Researcher: An aspartate, flanked by hydrophobic residues in an acidic loop, marks this site on the subtilisin inhibitor domain-containing protein from Streptosporangium saharense. The binder is a nanobody, and numbering runs sequentially along each chain.

Target: MRTVKIVATVLTLTAATMPSPLSGAVSESAVTLSLSVGDSPARSVLLRCDRDDSRPSFATACGMLGRFGGDLTRMTYDIDMICDEERVPHTVSASGTWEGRAVRFEHTYDNRCELTALTGPVFSF

Starting binder: QVQLQESGGGLVQAGGSLRLSCAASGRTSSILPMGWYRQAPGKEREFVATISLSGKTKYADSVKGRFTISRDNAKNTVYLQMNSLKPEDTAVYYCAAMTLEFRLSTWYFTFIRYWGQGTQVTVSS

Predicted starting complex, target first:
């Protein structure tokens, strides 16, 4: 009952004529992911999380991003992993939109184990 | 922000046993794996054993079956039980801990490794 009363009064007259309010923009979740290992060329994929996708790996990556609201700077996945000390830089980026908001992320992890410990399946392509 | 203090080193005859301890102090809530490395005279520092926060372990081949790593998370202390010691085990043993820290200046989680001062283990023939 709290606060529900206010919204209902104003909206009854506009419901029939209102187009979907920019109905892709608010719910859009499309992020270009990139991974470069050492000196190798970057590999990129377009990850769409605003529709069904038949690829299980994309569904898993979308679930991971959803846990953190698209904020890749706050992600942790499995901090109980034992990571070897071998350094092979893994440079990743994410650019696009998550639920209508801009996403921009770039970071270099010291090795694949540390990348996986923090980002899990997001950059597993 | 994390200090590591080793103890338990000393002189022992071949075939004997020693138990090393390493206590962490400071900002210990972010400590994840803890472990041991060693450095013999004229050699590079080498991996000995690591234990994860949940108790998963990894050992160097040269010590498997003779050394056992354990930890007490309430005390932030890691132990190395060394049995069936050989002269080739003679080294300075270093405690290591890895933390996951959120750096406000960069707005990212990062891994930071800390080292102890080392404790001498000498195995006489």
């Amino acid at each position: 009952m709290r606060t529900v009363k206010i919204v209902a009064t104003v909206l009854t007259l506009t419901a029939a004529t209102m187009p979907s309010p920019l109905s892709g923009a608010v719910s859009e979740s499309a992020v270009t992911l990139s991974l470069s290992v050492g000196d190798s060329p970057a590999r990129s994929v377009l990850l769409r999380c605003d529709r069904d996708d038949s690829r299980p790996s994309f569904a898993t990556a979308c679930g991971m991003l959803g846990r953190f609201g698209g904020d890749l700077t706050r992600m942790t996945y499995d901090i109980d992993m034992i990571c070897d000390e071998e350094r092979v830089p893994h440079t990743v980026s994410a650019s696009g939109t998550w639920e209508g908001r801009a996403v921009r992320f770039e970071h270099t992890y010291d090795n694949r184990c540390e990348l996986t410990a923090l980002t899990g399946p997001v950059f597993s392509f | 922000q994390v200090q590591l203090q080793e103890s338990g080193g000393g002189l022992v005859q071949a075939g004997g046993s020693l138990r090393l301890s390493c206590a962490a102090s400071g900002r210990t809530s972010s400590i994840l794996p803890m472990g041991w490395y060693r450095q013999a005279p004229g050699k590079e520092r080498e991996f000995v054993a690591t234990i994860s926060l949940s108790g998963k372990t990894k050992y160097a081949d040269s010590v498997k079956g003779r050394f056992t790593i354990s930890r007490d998370n309430a005390k932030n202390t890691v132990y190395l039980q060394m049995n069936s010691l050989k002269p080739e085990d003679t080294a300075v043993y270093y405690c290591a801990a890895m933390t996951l820290e959120f750096r406000l200046s960069t707005w990212y989680f990062t891994f930071i490794r800390y080292w102890g001062q080392g404790t001498q283990v000498t195995v006489s023939s």

How do they meet?

Modeller: Every structure and outcome here is a computed prediction about the interface, not a measurement. The binder's CDR2 loop surrounds that aspartate, target Asp80, while CDR3 lays hydrophobic side chains against target Thr73, Arg74, His107 and Leu118. Each trial makes replacements in the working design, meaning the best binder so far.

Researcher: Is Leu53 to Ile with Ser54 to Thr likely to harm binding?

Modeller: Yes, it is likely harmful. Both original backbones, and the serine hydroxyl, hydrogen-bond to target Asp80. The variant cannot be placed reliably, perhaps because branching near the backbone distorts this turn.

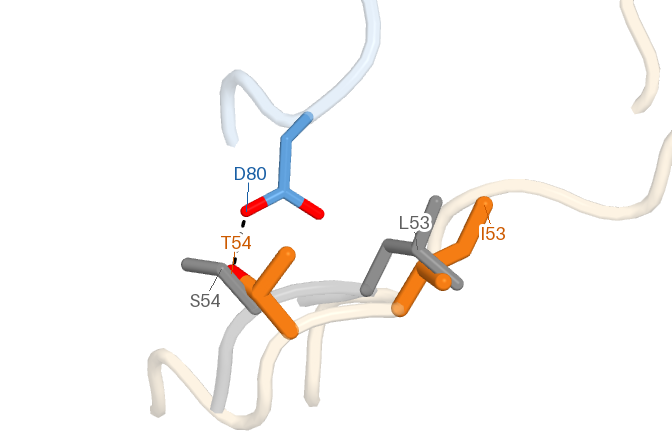
Leu53 to Ile and Ser54 to Thr beside target Asp80, with old side chains gray, new ones orange and target residues blue. Each close-up shows one of several predicted models, with close polar atoms joined by dashes; the text goes by what most predictions agree on, which may be fewer bonds.

Researcher: Is Phe109 to Tyr predicted to improve on the working design?

Modeller: No, they are roughly equal, so Phe stays. Either ring rests against target Arg74 and Thr76, and a new backbone hydrogen bond to target Thr73 brings no clear benefit.

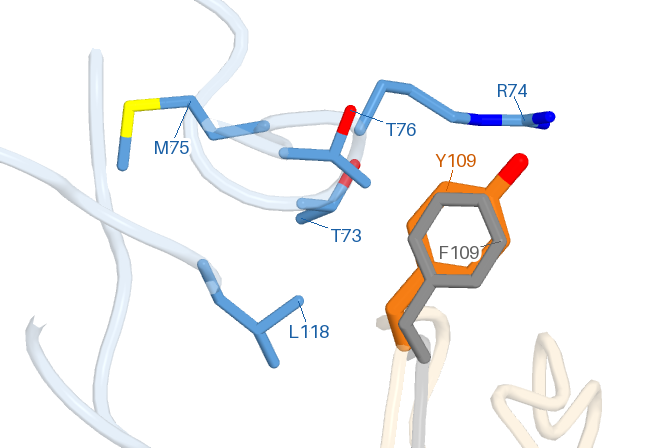
Phe109 to Tyr near target Thr73, Arg74 and Thr76.

Researcher: Explain what Leu32 to Gln with Leu100 to Phe does.

Modeller: It impairs predicted binding. The leucines touch target Ile79 and Leu118 respectively, and the variant's placement is uncertain. Added polarity at 32 or bulk at 100 could spoil those hydrophobic contacts.

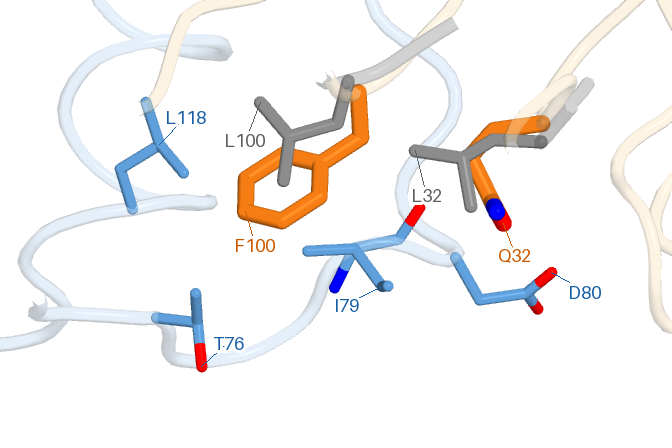
Leu32 to Gln and Leu100 to Phe near target Ile79 and Leu118.

Researcher: Is a variant with Leu100 to Val, Tyr108 to Arg and Arg113 to Glu worse?

Modeller: Yes, it is predicted to be far worse, with no dependable pose. Beforehand, Leu100 meets target Leu118, Tyr108 lies across target Thr73, Phe105 and His107, and Arg113 has no steady partner. No single replacement can be blamed.

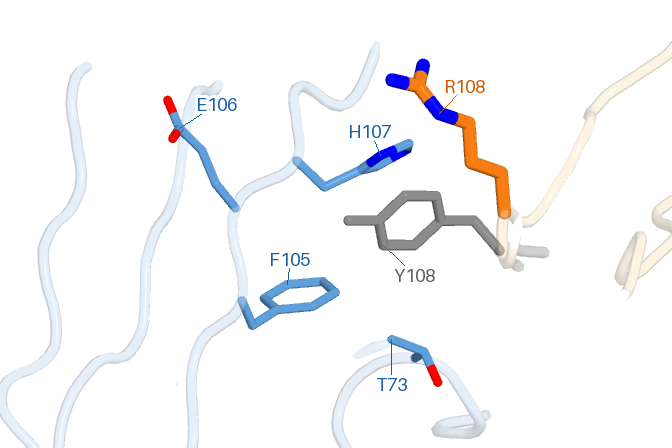
Tyr108 to Arg, laid onto the earlier pose, near target Thr73, Phe105 and His107.

Researcher: Phe102 to Asp with Trp107 to Arg leaves binding about equal. True or false?

Modeller: False; predicted binding improves, and this becomes the working design. Asp102 forms a salt bridge with target Arg74, where Phe only packed. Position 107 trades contact with target Thr73 for a backbone hydrogen bond to Arg74. Charge pairing plausibly helps, though the replacements are not separated.

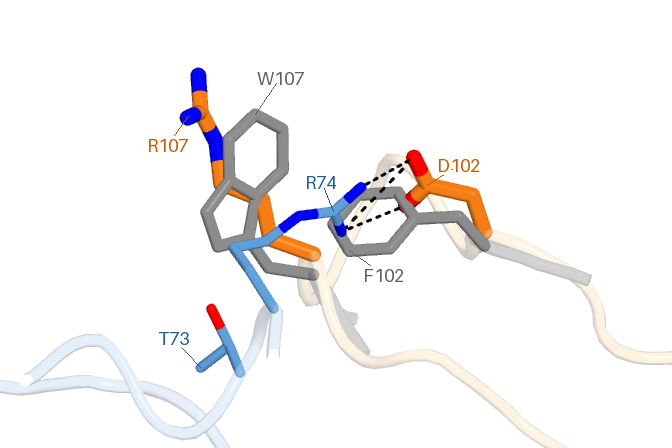
Phe102 to Asp and Trp107 to Arg near target Thr73 and Arg74.

Researcher: Is Thr50 to Ile with Thr106 to His likely to hurt?

Modeller: Yes, it likely does. Position 50 still touches target Ile82, while His106 reaches target His107, Tyr109 and Leu118, where Thr had no steady contact. The binder sits differently, however, so these contacts are not simple additions.

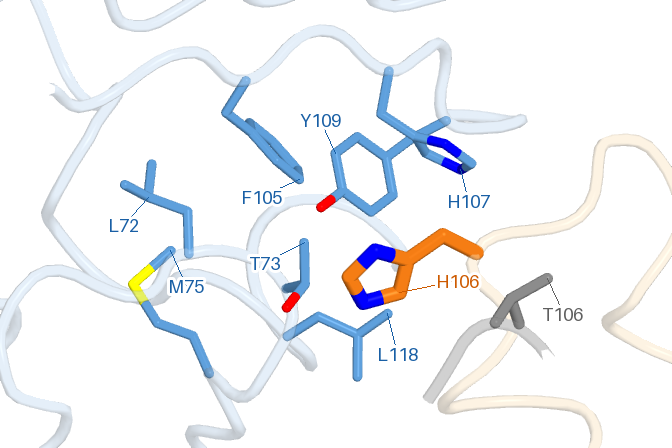
Thr106 to His near target His107, Tyr109 and Leu118, with the old binder laid onto the new pose.

Researcher: Do Leu53 to Tyr, Ser54 to Arg and Arg107 to Tyr together make an improvement?

Modeller: No, a predicted step backward. The backbone bonds to target Asp80 survive, but the serine's side-chain bond goes. The backbone at 107 switches from target Arg74 to Thr73, and binder Tyr108 leaves target Phe105. Any of these might contribute.

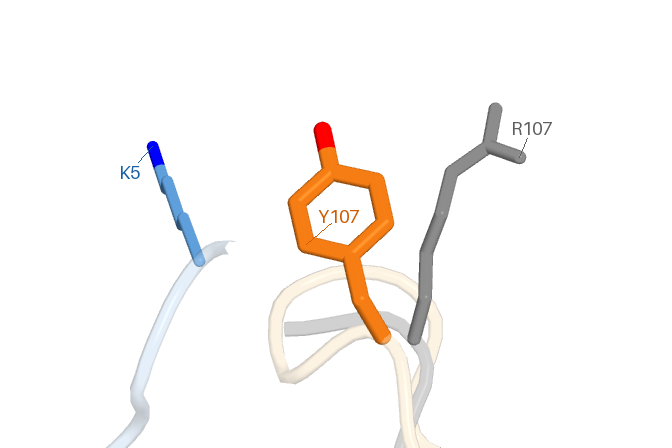
Arg107 to Tyr near target Lys5.

Researcher: What does Phe111 to Tyr do?

Modeller: It weakens modelled binding. The ring keeps target Glu114 and Leu118 as neighbours and adds Ala117, so the contacts do not explain the loss.

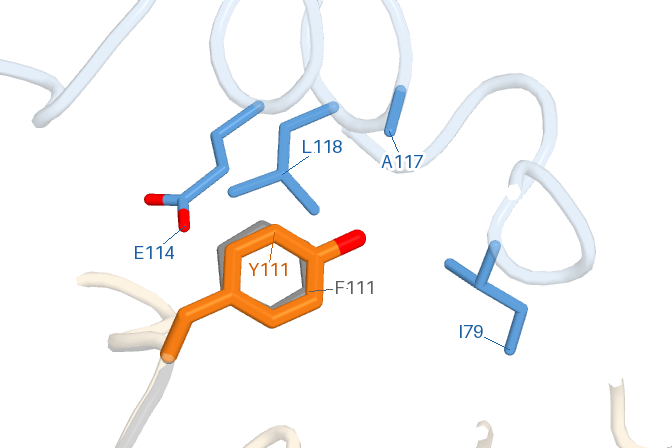
Phe111 to Tyr near target Glu114, Ala117 and Leu118.

Researcher: Is Lys58 to Asn with Leu100 to Trp worse than the working design?

Modeller: Yes, far worse in the prediction, and its position is unresolved. Neutral Asn cannot keep the lysine's salt bridge to target Asp84, and Trp may be too large beside target Leu118.

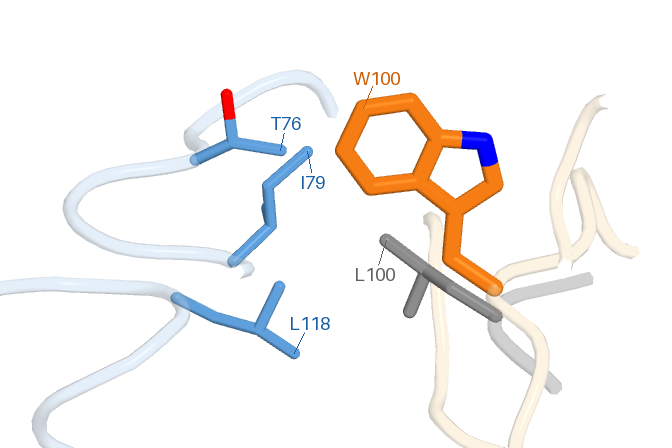
Leu100 to Trp near target Thr76, Ile79 and Leu118.

Researcher: Tyr108 to Leu with Phe109 to His makes little difference. True or false?

Modeller: True; predicted binding is about equal, and neither is kept. Leu108 still covers target Thr73, Phe105 and His107 but loses the hydrogen bond to target Glu106. His109 keeps the old packing and bonds to the backbones of target Thr73 and Arg74, perhaps compensating.

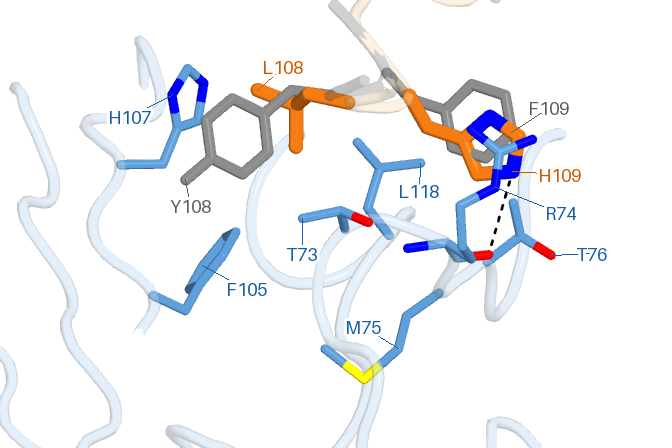
Tyr108 to Leu and Phe109 to His near target Thr73, Arg74, Phe105 and His107.

Researcher: Is Phe109 to Tyr with Phe111 to Arg likely to be harmful?

Modeller: Yes, computed binding is far worse, with no trustworthy arrangement. Binder Tyr109 alone was neutral earlier, so suspicion falls on Arg111, which here puts a charge in place of a ring lying against target Glu114 and Leu118.

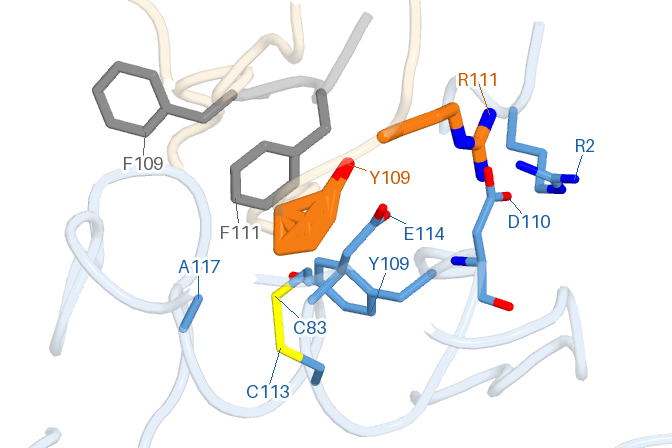
Phe109 to Tyr and Phe111 to Arg, laid onto the earlier pose, near target Cys83, Glu114 and Ala117.

Researcher: Is Lys58 to Asn with Arg107 to Ser predicted to be an improvement?

Modeller: No, a step backward. Asn58 still touches target Ile82 but loses the salt bridge to Asp84, a plausible cost. The backbone bond at 107 also moves from target Arg74 to Thr73.

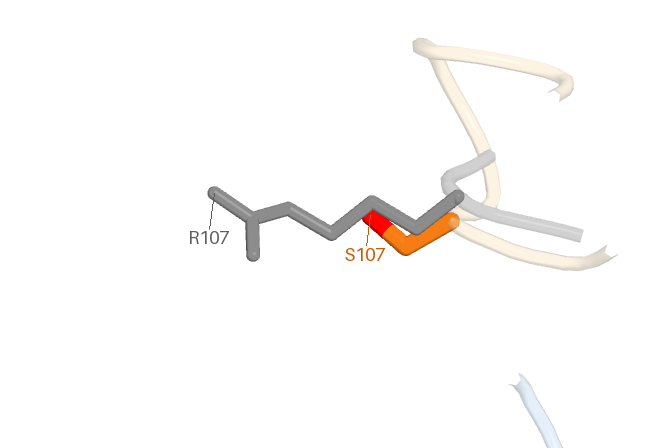
Arg107 to Ser, with no target residue close enough to draw.

Researcher: Explain what Arg103 to Asp does.

Modeller: It enhances predicted binding and is carried forward. Neither residue steadily touches the target, though binder Tyr108 gains packing against target Glu106. Direct contacts leave the gain unexplained.

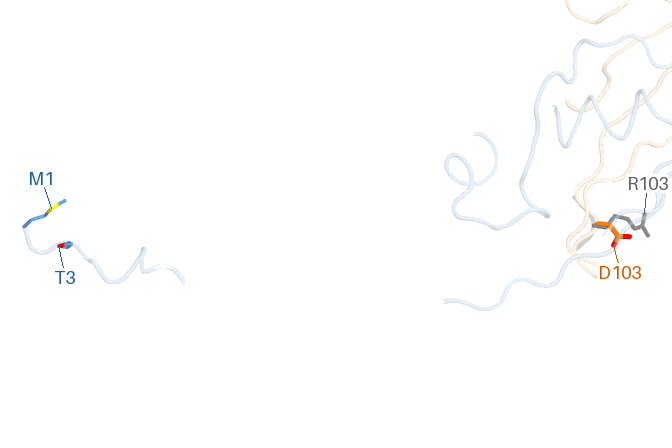
Arg103 to Asp near target Met1 and Thr3.

Researcher: Is the variant with Leu53 to Asn, Ser54 to His and Tyr108 to Ser worse?

Modeller: Yes, it is expected to be far worse. Ser108 only grazes the patch that Tyr covered. Target Asp80 loses its bond to the backbone at 54 and its salt bridge with binder Lys56, so either region could be responsible.

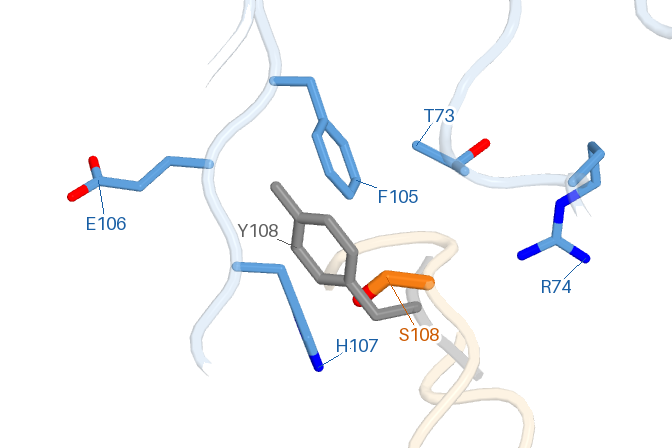
Tyr108 to Ser near target Thr73, Phe105 and His107.

Researcher: Ser54 to Ala binds about as well as the working design. True or false?

Modeller: True, as modelled, and Ser stays. Ala keeps the backbone bond to target Asp80 without the hydroxyl's bond, suggesting that the hydroxyl is dispensable.

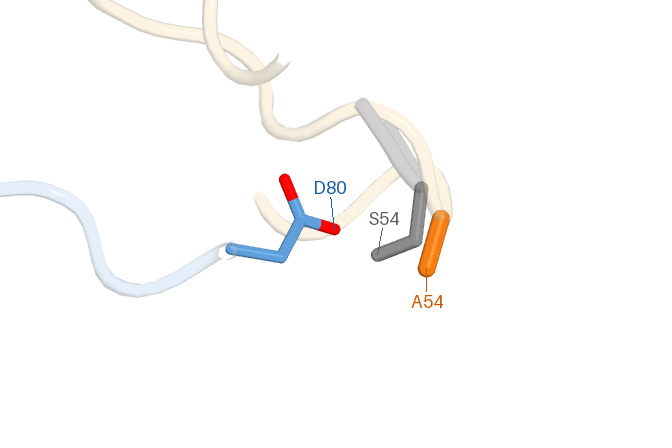
Ser54 to Ala beside target Asp80.

Researcher: Is Lys56 to Arg with Tyr108 to Ala likely to harm binding?

Modeller: No, it is likely beneficial, and both are kept. Arg56 bridges target Asp78 as well as Asp80, as its broad charged group allows. Ala108 retains target Phe105 and His107 while losing Thr73 and Glu106. Binder Asp103 and Thr106 now reach target His107, possibly using the freed space.

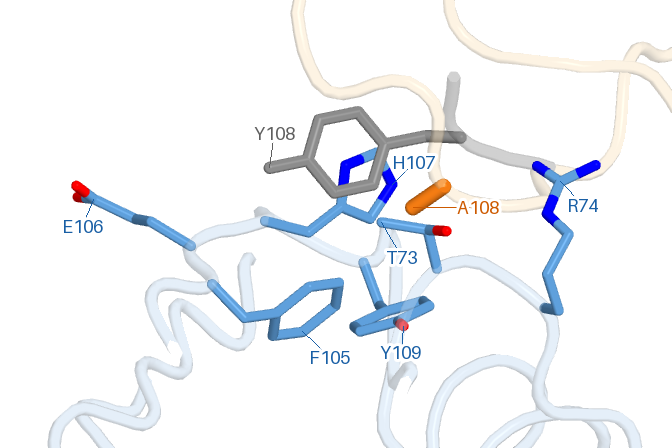
Tyr108 to Ala near target Phe105, Glu106 and His107.

Researcher: Do Met98 to Lys, Phe109 to Tyr and Phe111 to Arg improve on that?

Modeller: Yes, a predicted improvement, and all are kept. Met98 only brushed target Cys83 and Glu114; Lys bonds to the former's backbone and forms a salt bridge with the latter. Arg111 also pairs with target Glu114 and bonds to the backbones of Ile79 and Met81, while binder Tyr109 stays against target Arg74 and Thr76. Packing on target Leu118 is lost. The same replacements at 109 and 111 fared far worse earlier, so Lys98 or the intervening changes may accommodate them.

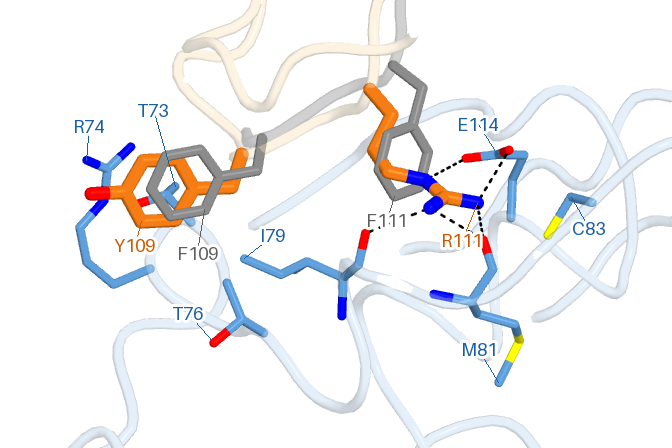
Phe109 to Tyr and Phe111 to Arg near target Arg74, Ile79, Met81 and Glu114.

Researcher: What does Thr50 to Val do?

Modeller: It leaves predicted binding about unchanged, so Thr stays. These similarly shaped side chains both rest against target Ile82.

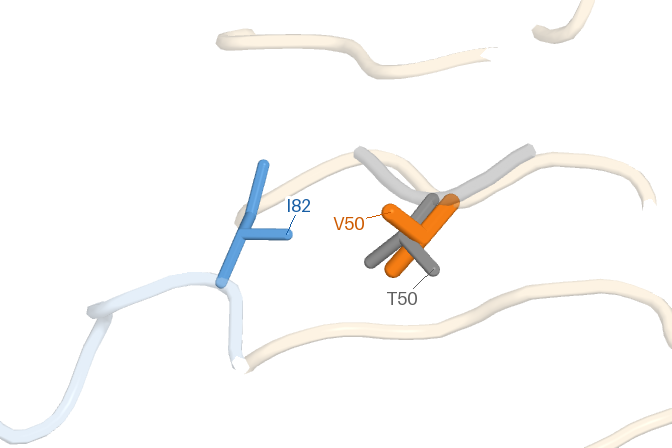
Thr50 to Val beside target Ile82.

Researcher: Which design is best overall?

Modeller: The one carrying Arg56, Lys98, Asp102, Asp103, Arg107, Ala108, Tyr109 and Arg111. It is predicted to be far better than the start, with a confidently modelled interface.

Final binder: QVQLQESGGGLVQAGGSLRLSCAASGRTSSILPMGWYRQAPGKEREFVATISLSGRTKYADSVKGRFTISRDNAKNTVYLQMNSLKPEDTAVYYCAAKTLEDDLSTRAYTRIRYWGQGTQVTVSS

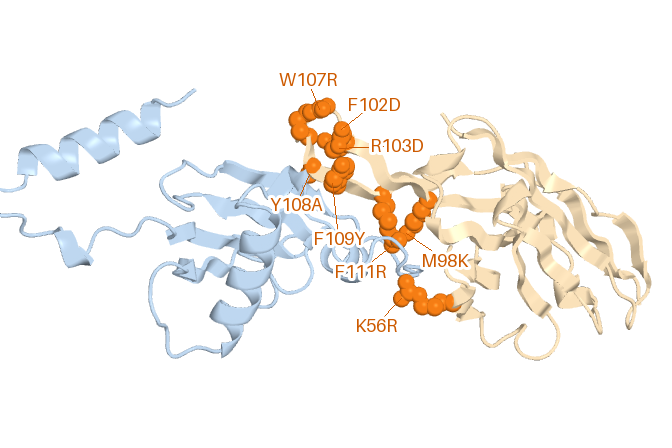
The final complex, with the target pale blue, the binder pale orange and side chains that differ from the start as orange spheres.

Researcher: What does this target want from a binder?

Modeller: The predictions favor matched charges: binder Arg56 by target Asp78 and Asp80, Lys58 by target Asp84, Lys98 and Arg111 together by target Glu114, and Asp102 by target Arg74. They also favor Asp over Arg at 103, a CDR2 backbone bonded to target Asp80 with a small residue at 54, and leucines at 32 and 100 against target Ile79. Binder position 109 accepts several rings, and 108 can be small in combination with Arg56.

They disfavor Tyr at 111, and Arg there without its accompanying changes. Replacing Leu100, enlarging Ser54 and removing the charge at 58 also look risky, though each appears only in combination with other replacements.